Side-chain changes in a minibinder for an HTH cro/C1-type domain-containing protein

The starting design is a 90-residue minibinder that lays two helices and a strand against an HTH cro/C1-type domain-containing protein.

Target sequence, possibly one domain of the protein: MHTKGEMITSISKEIEREFGKPGTPEREKFDEEAYAFYTGQLLSDARKEAKVTQAELAKRLHSTKSYISRVERGDIIPSAAKFYNMITALGMRIEIVRPLVRV

Starting binder: MRYVDRVSVHLIEVYEDENGEIVRRFLVRIEFEDGGEPAEVEFDMEKVSLKEVRETLEDVLFVENGVAPDQEHNVEKALKLLVQLLIRNQ

Predicted structure:
């Protein structure tokens, strides 16, 4: 009887049950939703740090406040190019850095 | 009633338990629109169920911090961020 390993992997079983097995369309959708939340949070934080309103950012990008709001809420994922444009419009830059901790 | 401004999740520790199993400890930080003290809760994800995580987050938000009841989506956002970060950190 091999049920002991399931206690350590119980969260893994729950994740698969609720969000799908790795490689399935269901899991891919979950991953995209999480990325949308991360991306939206990054944009919101950057915009607030720059002291720019959603309306002003939309104006700089020739976009709409509604689009900016939806991106920040995680309702949609902007393309990498659109994300770069948003950050650049805020007067900021994106840097790729090595992690401070190697784990 | 309070309203959530931001939810963030951070991996704060990776350790080996007494059985040799790797445990990843995450911090959920919840900031409120009123600018008050943020709520923080830790989870050793290998030692907890999703039900326990969800229940703990609900308690922290709605019971301990008086968050408006229409904010349930922030519990799910925190849960999804935790799960995604756990998956990405192996």
């Amino acid at each position: 009887m091999h049920t002991k390993g399931e206690m350590i992997t119980s969260i893994s079983k729950e994740i698969e049950r609720e969000f799908g097995k790795p490689g399935t369309p269901e899991r891919e959708k979950f991953d995209e939703e999480a990325y949308a939340f991360y991306t939206g949070q990054l944009l919101s934080d950057a915009r607030k740090e720059a002291k720019v309103t959603q309306a002003e950012l939309a104006k700089r990008l020739h976009s709409t406040k509604s689009y900016i709001s939806r991106v920040e809420r995680g309702d949609i994922i902007p393309s990498a190019a659109k994300f770069y444009n948003m950050i650049t419009a805020l007067g900021m830059r994106i840097e790729i850095v090595r992690p401070l901790v190697r784990v | 009633m309070r309203y959530v401004d931001r939810v963030s999740v951070h991996l704060i520790e990776v350790y080996e338990d007494e059985n040799g199993e790797i445990v990843r400890r995450f911090l959920v930080r919840i900031e409120f629109e009123d600018g008050g003290e943020p709520a923080e809760v830790e989870f050793d994800m290998e030692k907890v169920s999703l039900k326990e995580v969800r229940e703990t987050l609900e308690d922290v938000l709605f019971v301990e911090n008086g968050v408006a009841p229409d904010q349930e989506h922030n519990v799910e956002k925190a849960l999804k961020l935790l799960v995604q970060l756990l998956i990405r950190n192996q």

Every structure and binding outcome here comes from computation, and none is measured. On binder helix 1, L50 rests against target I11, E14 and I15, while R54 pairs with target E18. Helix 2 covers a largely aromatic surface that includes target F19, F30, F37 and Y38. Strand 1 makes a backbone hydrogen bond to target Q41 and salt bridges to target D45 and K48. Each mutant is built from, and compared with, the best binder so far, called the template.

1. Problem: If we introduce L50K and L81P, should we expect the binder to improve? Solution: No, expect a steep decline. The mutant cannot be placed reliably. In the template, L50 touches target I11 and I15, and L81 meets target F37 and Y38. Charge in the first nonpolar patch or a helix-breaking proline at the second could each be responsible.

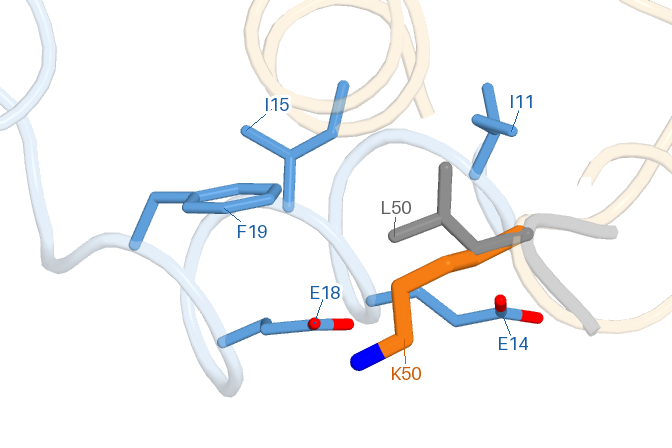
L50K, laid onto the template's pose near target I11, E14, I15, E18 and F19, with the old side chain gray, the new one orange and target residues blue. In every panel, a dashed line is a polar contact in that particular model; the description keeps to bonds found in a majority of the models.

2. Problem: Is predicted binding enhanced by K77E with L85Y? Solution: No, it is diminished. Binder K77 lies against target F37 and L85 grazes target Y38, but the mutant has no dependable placement. The charge reversal and the added bulk cannot be judged separately here.

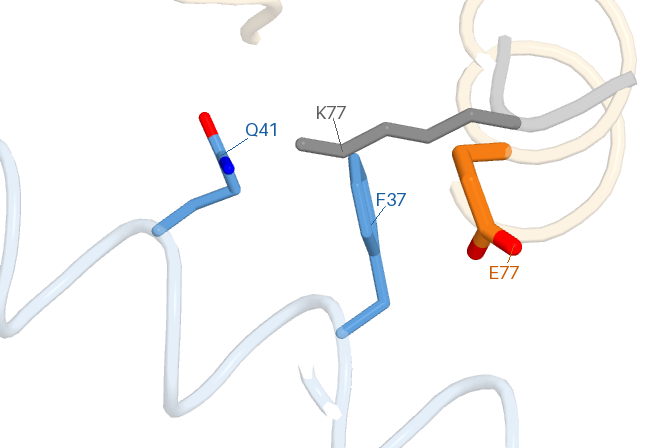
K77E beside target F37 and Q41.

3. Problem: If S49D and K80A were made, would predicted binding suffer? Solution: No, it would hold steady, and the template stays. Binder D49 sits near the like charge of target E14. A80 gives up the salt bridge to target E33 but touches target A34 and F37 as well as F30, so new packing may offset the electrostatic costs.

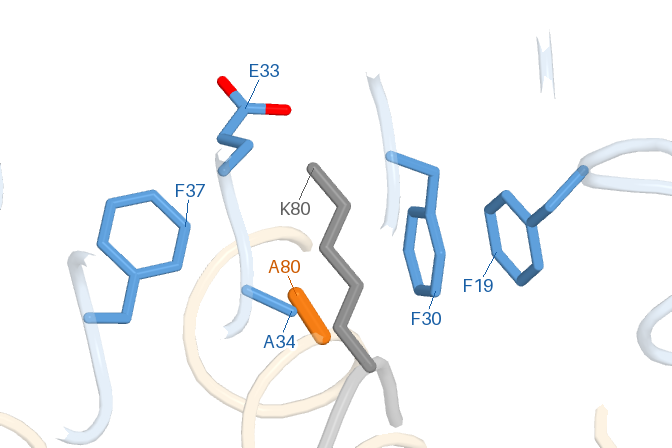
K80A among target F19, F30, E33, A34 and F37.

4. Problem: Is L50E predicted to be an improvement on the template? Solution: No, it is a step backward. No trustworthy bound arrangement emerges. Leucine fits against target I11, E14 and I15, where a carboxylate probably suits neither the greasy isoleucines nor the neighbouring acid.

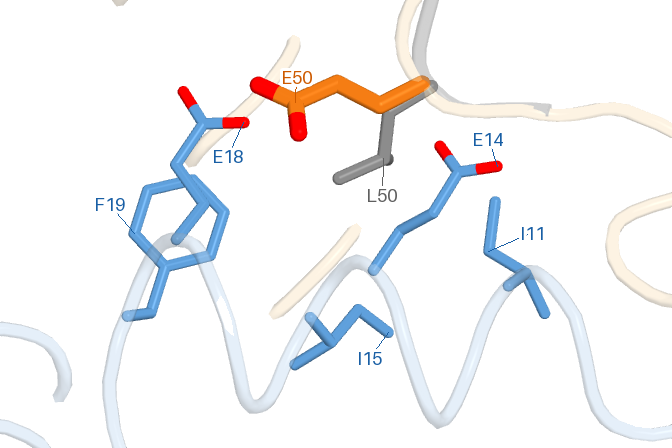
L50E, laid onto the template's pose near target I11, E14, I15, E18 and F19.

5. Problem: Does K77Y weaken predicted binding? Solution: Yes, it does. Binder K77 leans on target F37, and with tyrosine the binder's position becomes uncertain. A broad, rigid ring may fit poorly where an aliphatic chain lies, even beside an aromatic partner.

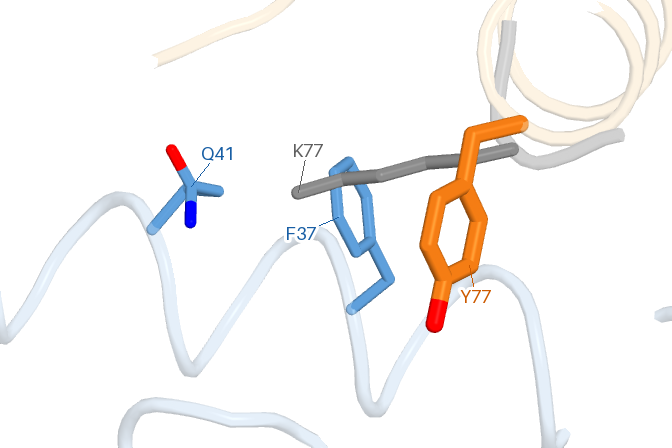
K77Y beside target F37 and Q41.

6. Problem: Should we expect K80T and L85I to improve the binder? Solution: No, expect a large decline. The mutant's contacts cannot be read reliably. Threonine cannot keep binder K80's salt bridge to target E33, and isoleucine reshapes a side chain near target Y38. Both are beta-branched and may strain helix 2, which could explain why the mutant containing helix-friendly K80A fares better.

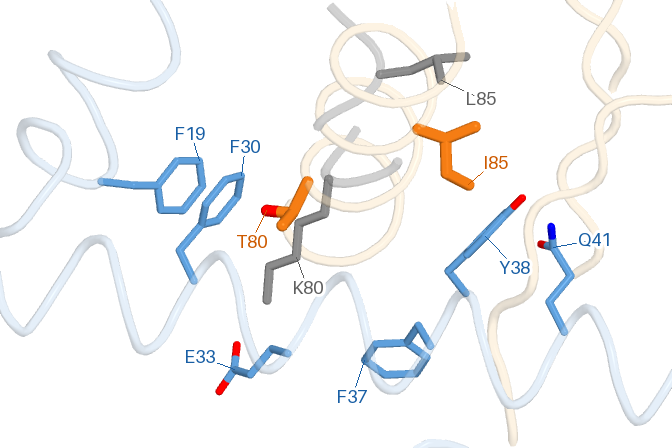
K80T and L85I with target F19, F30, E33, F37, Y38 and Q41.

7. Problem: Is modelled binding enhanced by I87E? Solution: Yes, it is enhanced, and this mutant becomes the template. Isoleucine only brushes target I15, R27 and F30, whereas glutamate forms a salt bridge with target R27. That pairing appears to outweigh the nearby negative charge of target D31. The backbone hydrogen bond to target Q41 also moves from binder V7 to V9.

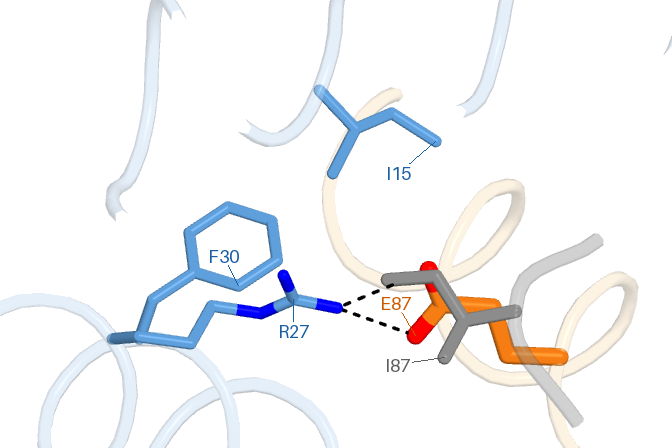
I87E near target I15, R27 and F30.

8. Problem: If V9N and R54N were made, would computed binding suffer? Solution: Yes, severely. The mutant finds no convincing placement. Binder R54 pairs with target E18, a salt bridge that neutral asparagine cannot make. V9 bonds to target Q41 through its backbone, and asparagine may unsettle that strand. Either change could dominate.

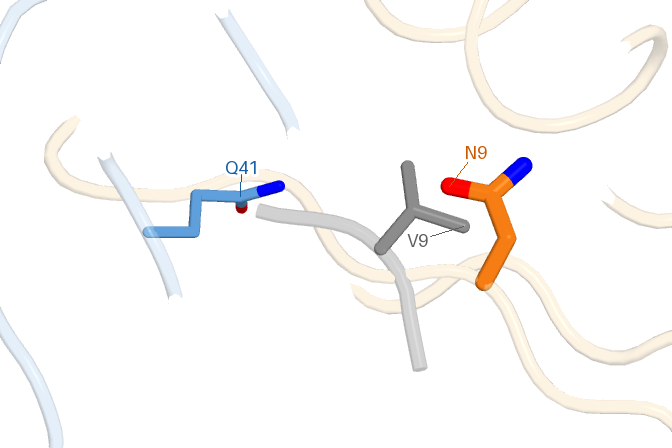
V9N beside target Q41.

9. Problem: Is K77I with Q90I predicted to improve on the template? Solution: No, the two designs are roughly equal, and neither change is kept. Binder I77 still contacts target F37, suggesting that an aliphatic chain can serve without a charge. Position 90 goes from skimming target Y38 and L100 to having no lasting contact.

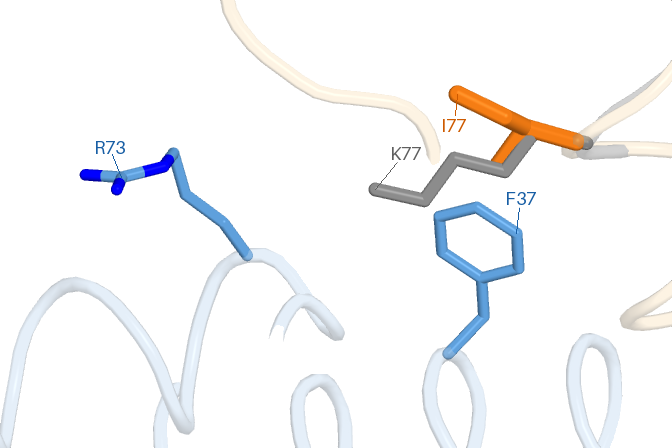
K77I near target F37 and R73.

10. Problem: Do L11E and E31Y weaken predicted binding? Solution: Yes, they do. Binder L11 and E31 lightly touch target L100 and K48, respectively, and neither replacement holds a contact. Binder R6 also loses a hydrogen bond to target S44, but these small differences do not clearly explain the decline.

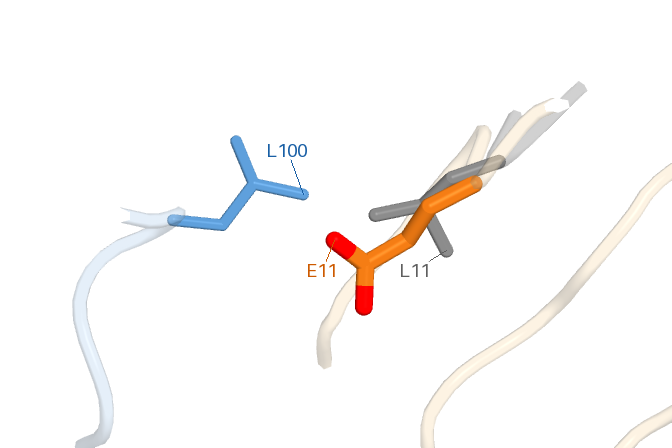
L11E near target L100.

11. Problem: If we introduce L85Y alone, should we expect an improvement? Solution: No, expect a decline. Both side chains lie against target Y38, so the contacts offer no clear cause. Leucine's size and shape may simply fit better. The same change may have contributed to the decline in mutant 2.

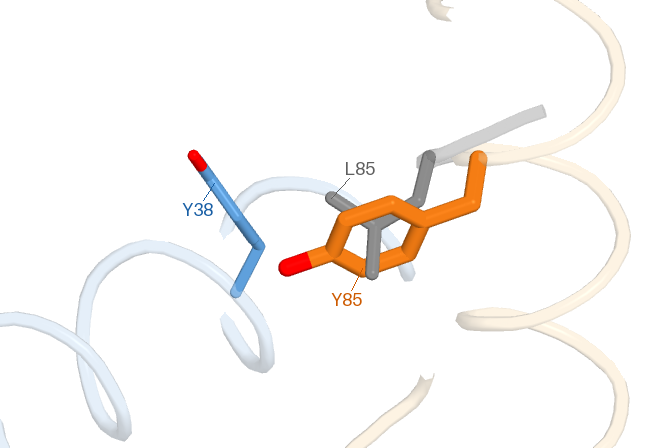
L85Y beside target Y38.

12. Problem: Is predicted binding enhanced by L81Y with Q84Y? Solution: No, it is diminished. Binder Y81 retains target F37 and Y38 and adds a hydrogen bond to target Q41. However, position 84 loses target Y38, and binder K80 loses target A34 and F37. Two new rings a helical turn apart may crowd this face.

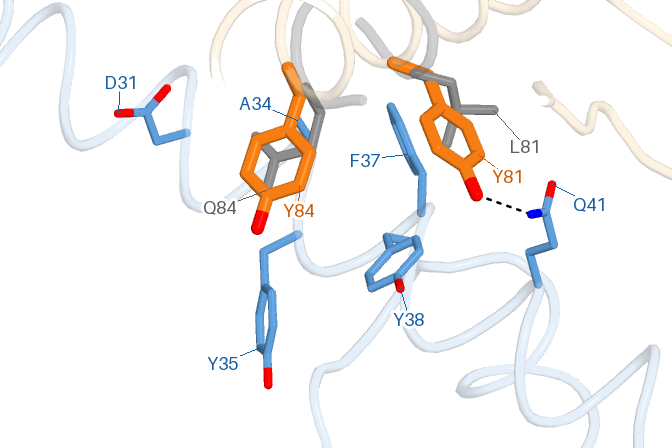
L81Y and Q84Y with target D31, A34, Y35, F37, Y38 and Q41.

13. Problem: If E21F and Q84Y were made, would modelled binding suffer? Solution: No, it would improve, and both changes enter the template. The binder shifts, and position 21 loses its contact with target K4. Y84 meets target A34, Y35 and Y38, as glutamine does, but with binder L81 retained its ring may cover them better. Neither change is tested alone, so the credit is unresolved.

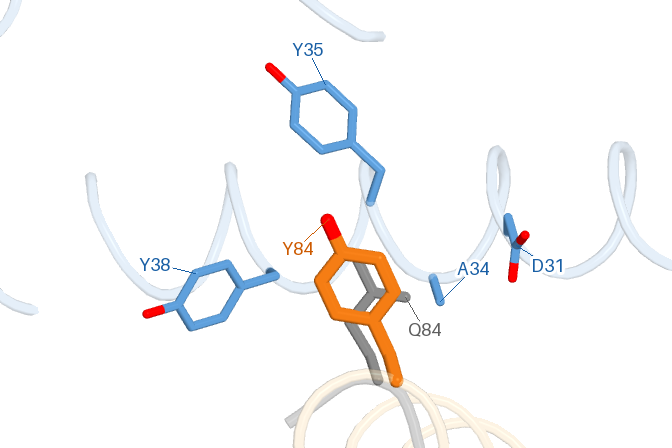
Q84Y among target D31, A34, Y35 and Y38.

14. Problem: Is H10L with V83T predicted to be an improvement? Solution: No, it is a long step backward. Binder T83 still meets target I15 and F30, but brings a hydroxyl to a nonpolar patch, which is probably costly. L10 loses histidine's faint contact with target D45. The binder also shifts, drawing its L50 off target I11 and I15, and either change could contribute.

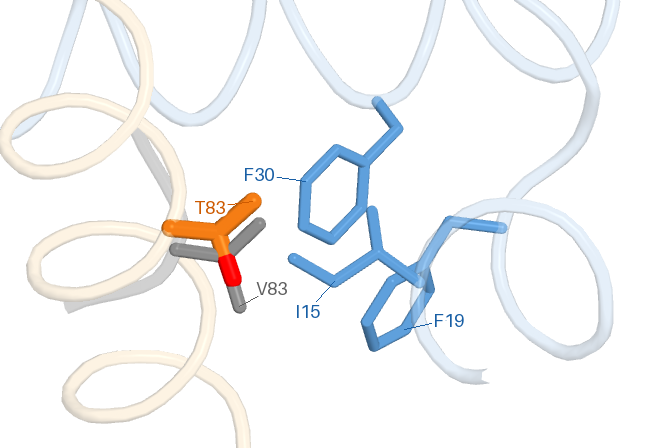
V83T near target I15, F19 and F30.

15. Problem: Does R6Y weaken predicted binding? Solution: No, it strengthens it, and Y6 joins the template. Arginine bonds to target S44 and pairs with target D45, but sits near the positive target K48. With the binder repositioned, tyrosine rests on target S44 and E72 and hydrogen-bonds to the target backbone at G40, Q41 and E72. This fit, along with relief from repulsion, plausibly repays the lost salt bridge.

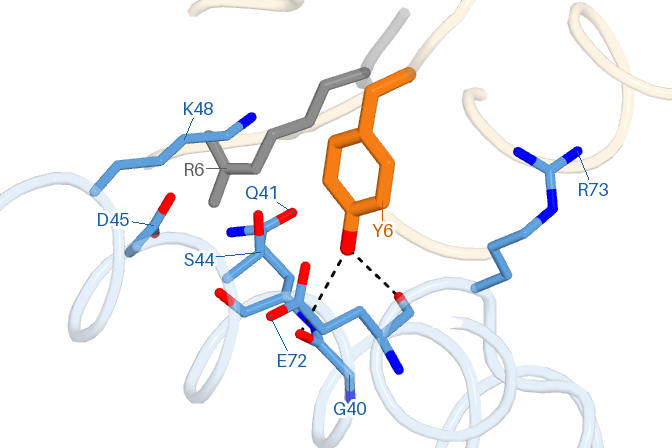
R6Y among target G40, Q41, S44, D45, K48, E72 and R73.

16. Problem: If we introduce H10Y and K77R, should we expect the binder to improve? Solution: Yes, improvement is expected, and both are carried forward. Where histidine only grazes the target, binder Y10 lies against target D45 and hydrogen-bonds to it. R77 keeps the contact with target F37 and adds a hydrogen bond to the backbone of target R73. Either or both may account for the gain.

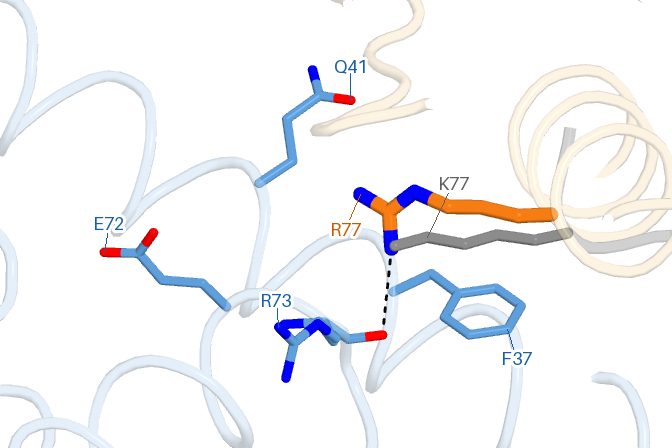
K77R near target F37, Q41, E72 and R73.

17. Problem: Is predicted binding enhanced by the binder changes F21R and E72Q? Solution: No, it is essentially unaltered, so the template stays. Neither position has a persistent target contact before or after. This tolerance at position 21 suggests, without proving, that Q84Y matters more in mutant 13.

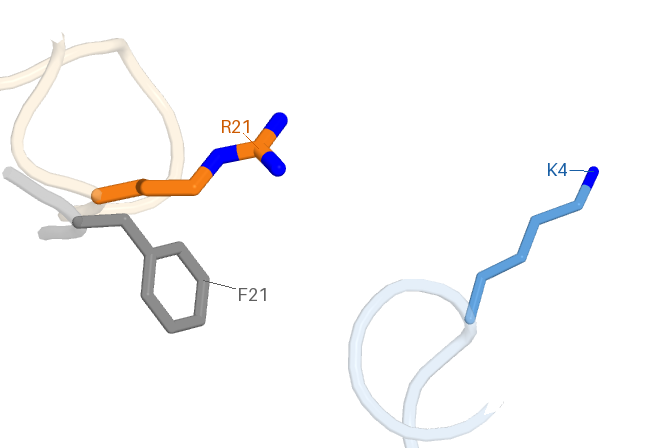
F21R with target K4.

18. Problem: If Y6H were made, would computed binding suffer? Solution: Yes, greatly. Histidine loses tyrosine's hydrogen bonds to the target backbone at G40, Q41 and E72 and only skims the site. Its smaller ring probably cannot reach as far as the tyrosine hydroxyl, and new contacts from binder R77 do not compensate.

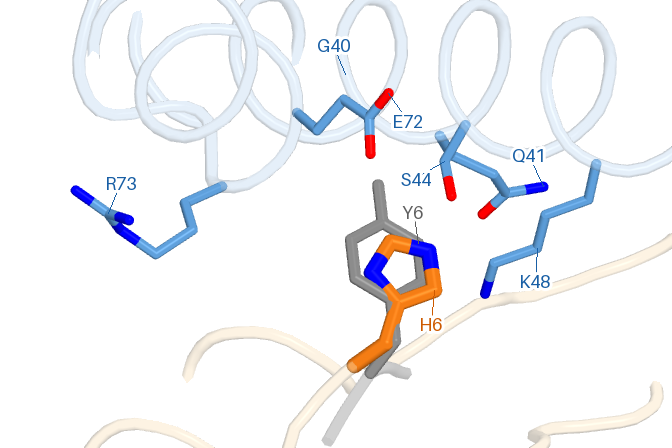
Y6H among target G40, Q41, S44, K48, E72 and R73.

The best design overall is mutant 16, which carries R6Y, H10Y, E21F, K77R, Q84Y and I87E. It is predicted to bind far better than the start, with a confidently modelled interface.

Final binder: MRYVDYVSVYLIEVYEDENGFIVRRFLVRIEFEDGGEPAEVEFDMEKVSLKEVRETLEDVLFVENGVAPDQEHNVERALKLLVYLLERNQ

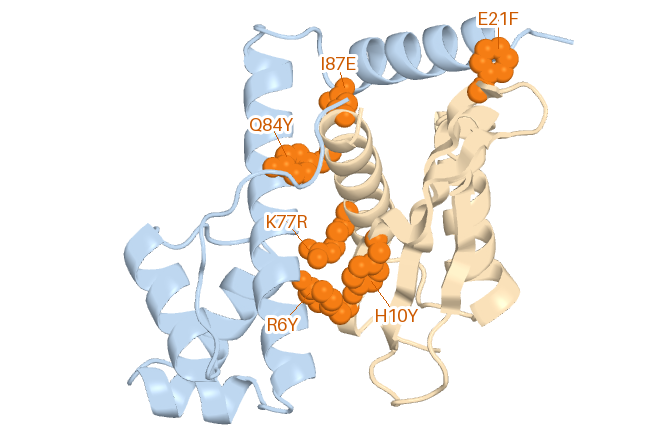
The final complex, with the target pale blue, the binder pale orange and side chains that differ from the start as orange spheres.

The predictions favor a nonpolar centre for this interface: binder L50 against target I11 and I15, V83 against target I15, F19 and F30, and L81 and L85 around target Y38. Tyrosine at binder position 84 appears to extend that cover over target A34 and Y35.

Around this centre, they favor well-matched polar groups. The clearest cases are tyrosine at binder position 6, reaching the target backbone, and glutamate at 87, facing target R27. Y10 by target D45 and R77 across target F37 are supported only as a pair. Binder E31, R54 and K80 form salt bridges with target K48, E18 and E33, respectively, although the last seems dispensable.

The predictions disfavor charge at binder position 50, tyrosine at 77 or 85, and histidine at 6. Paired changes also suggest caution with proline or a bulky ring at 81, a polar group at 83, new beta-branched residues at 80 and 85, and asparagine at 9 and 54.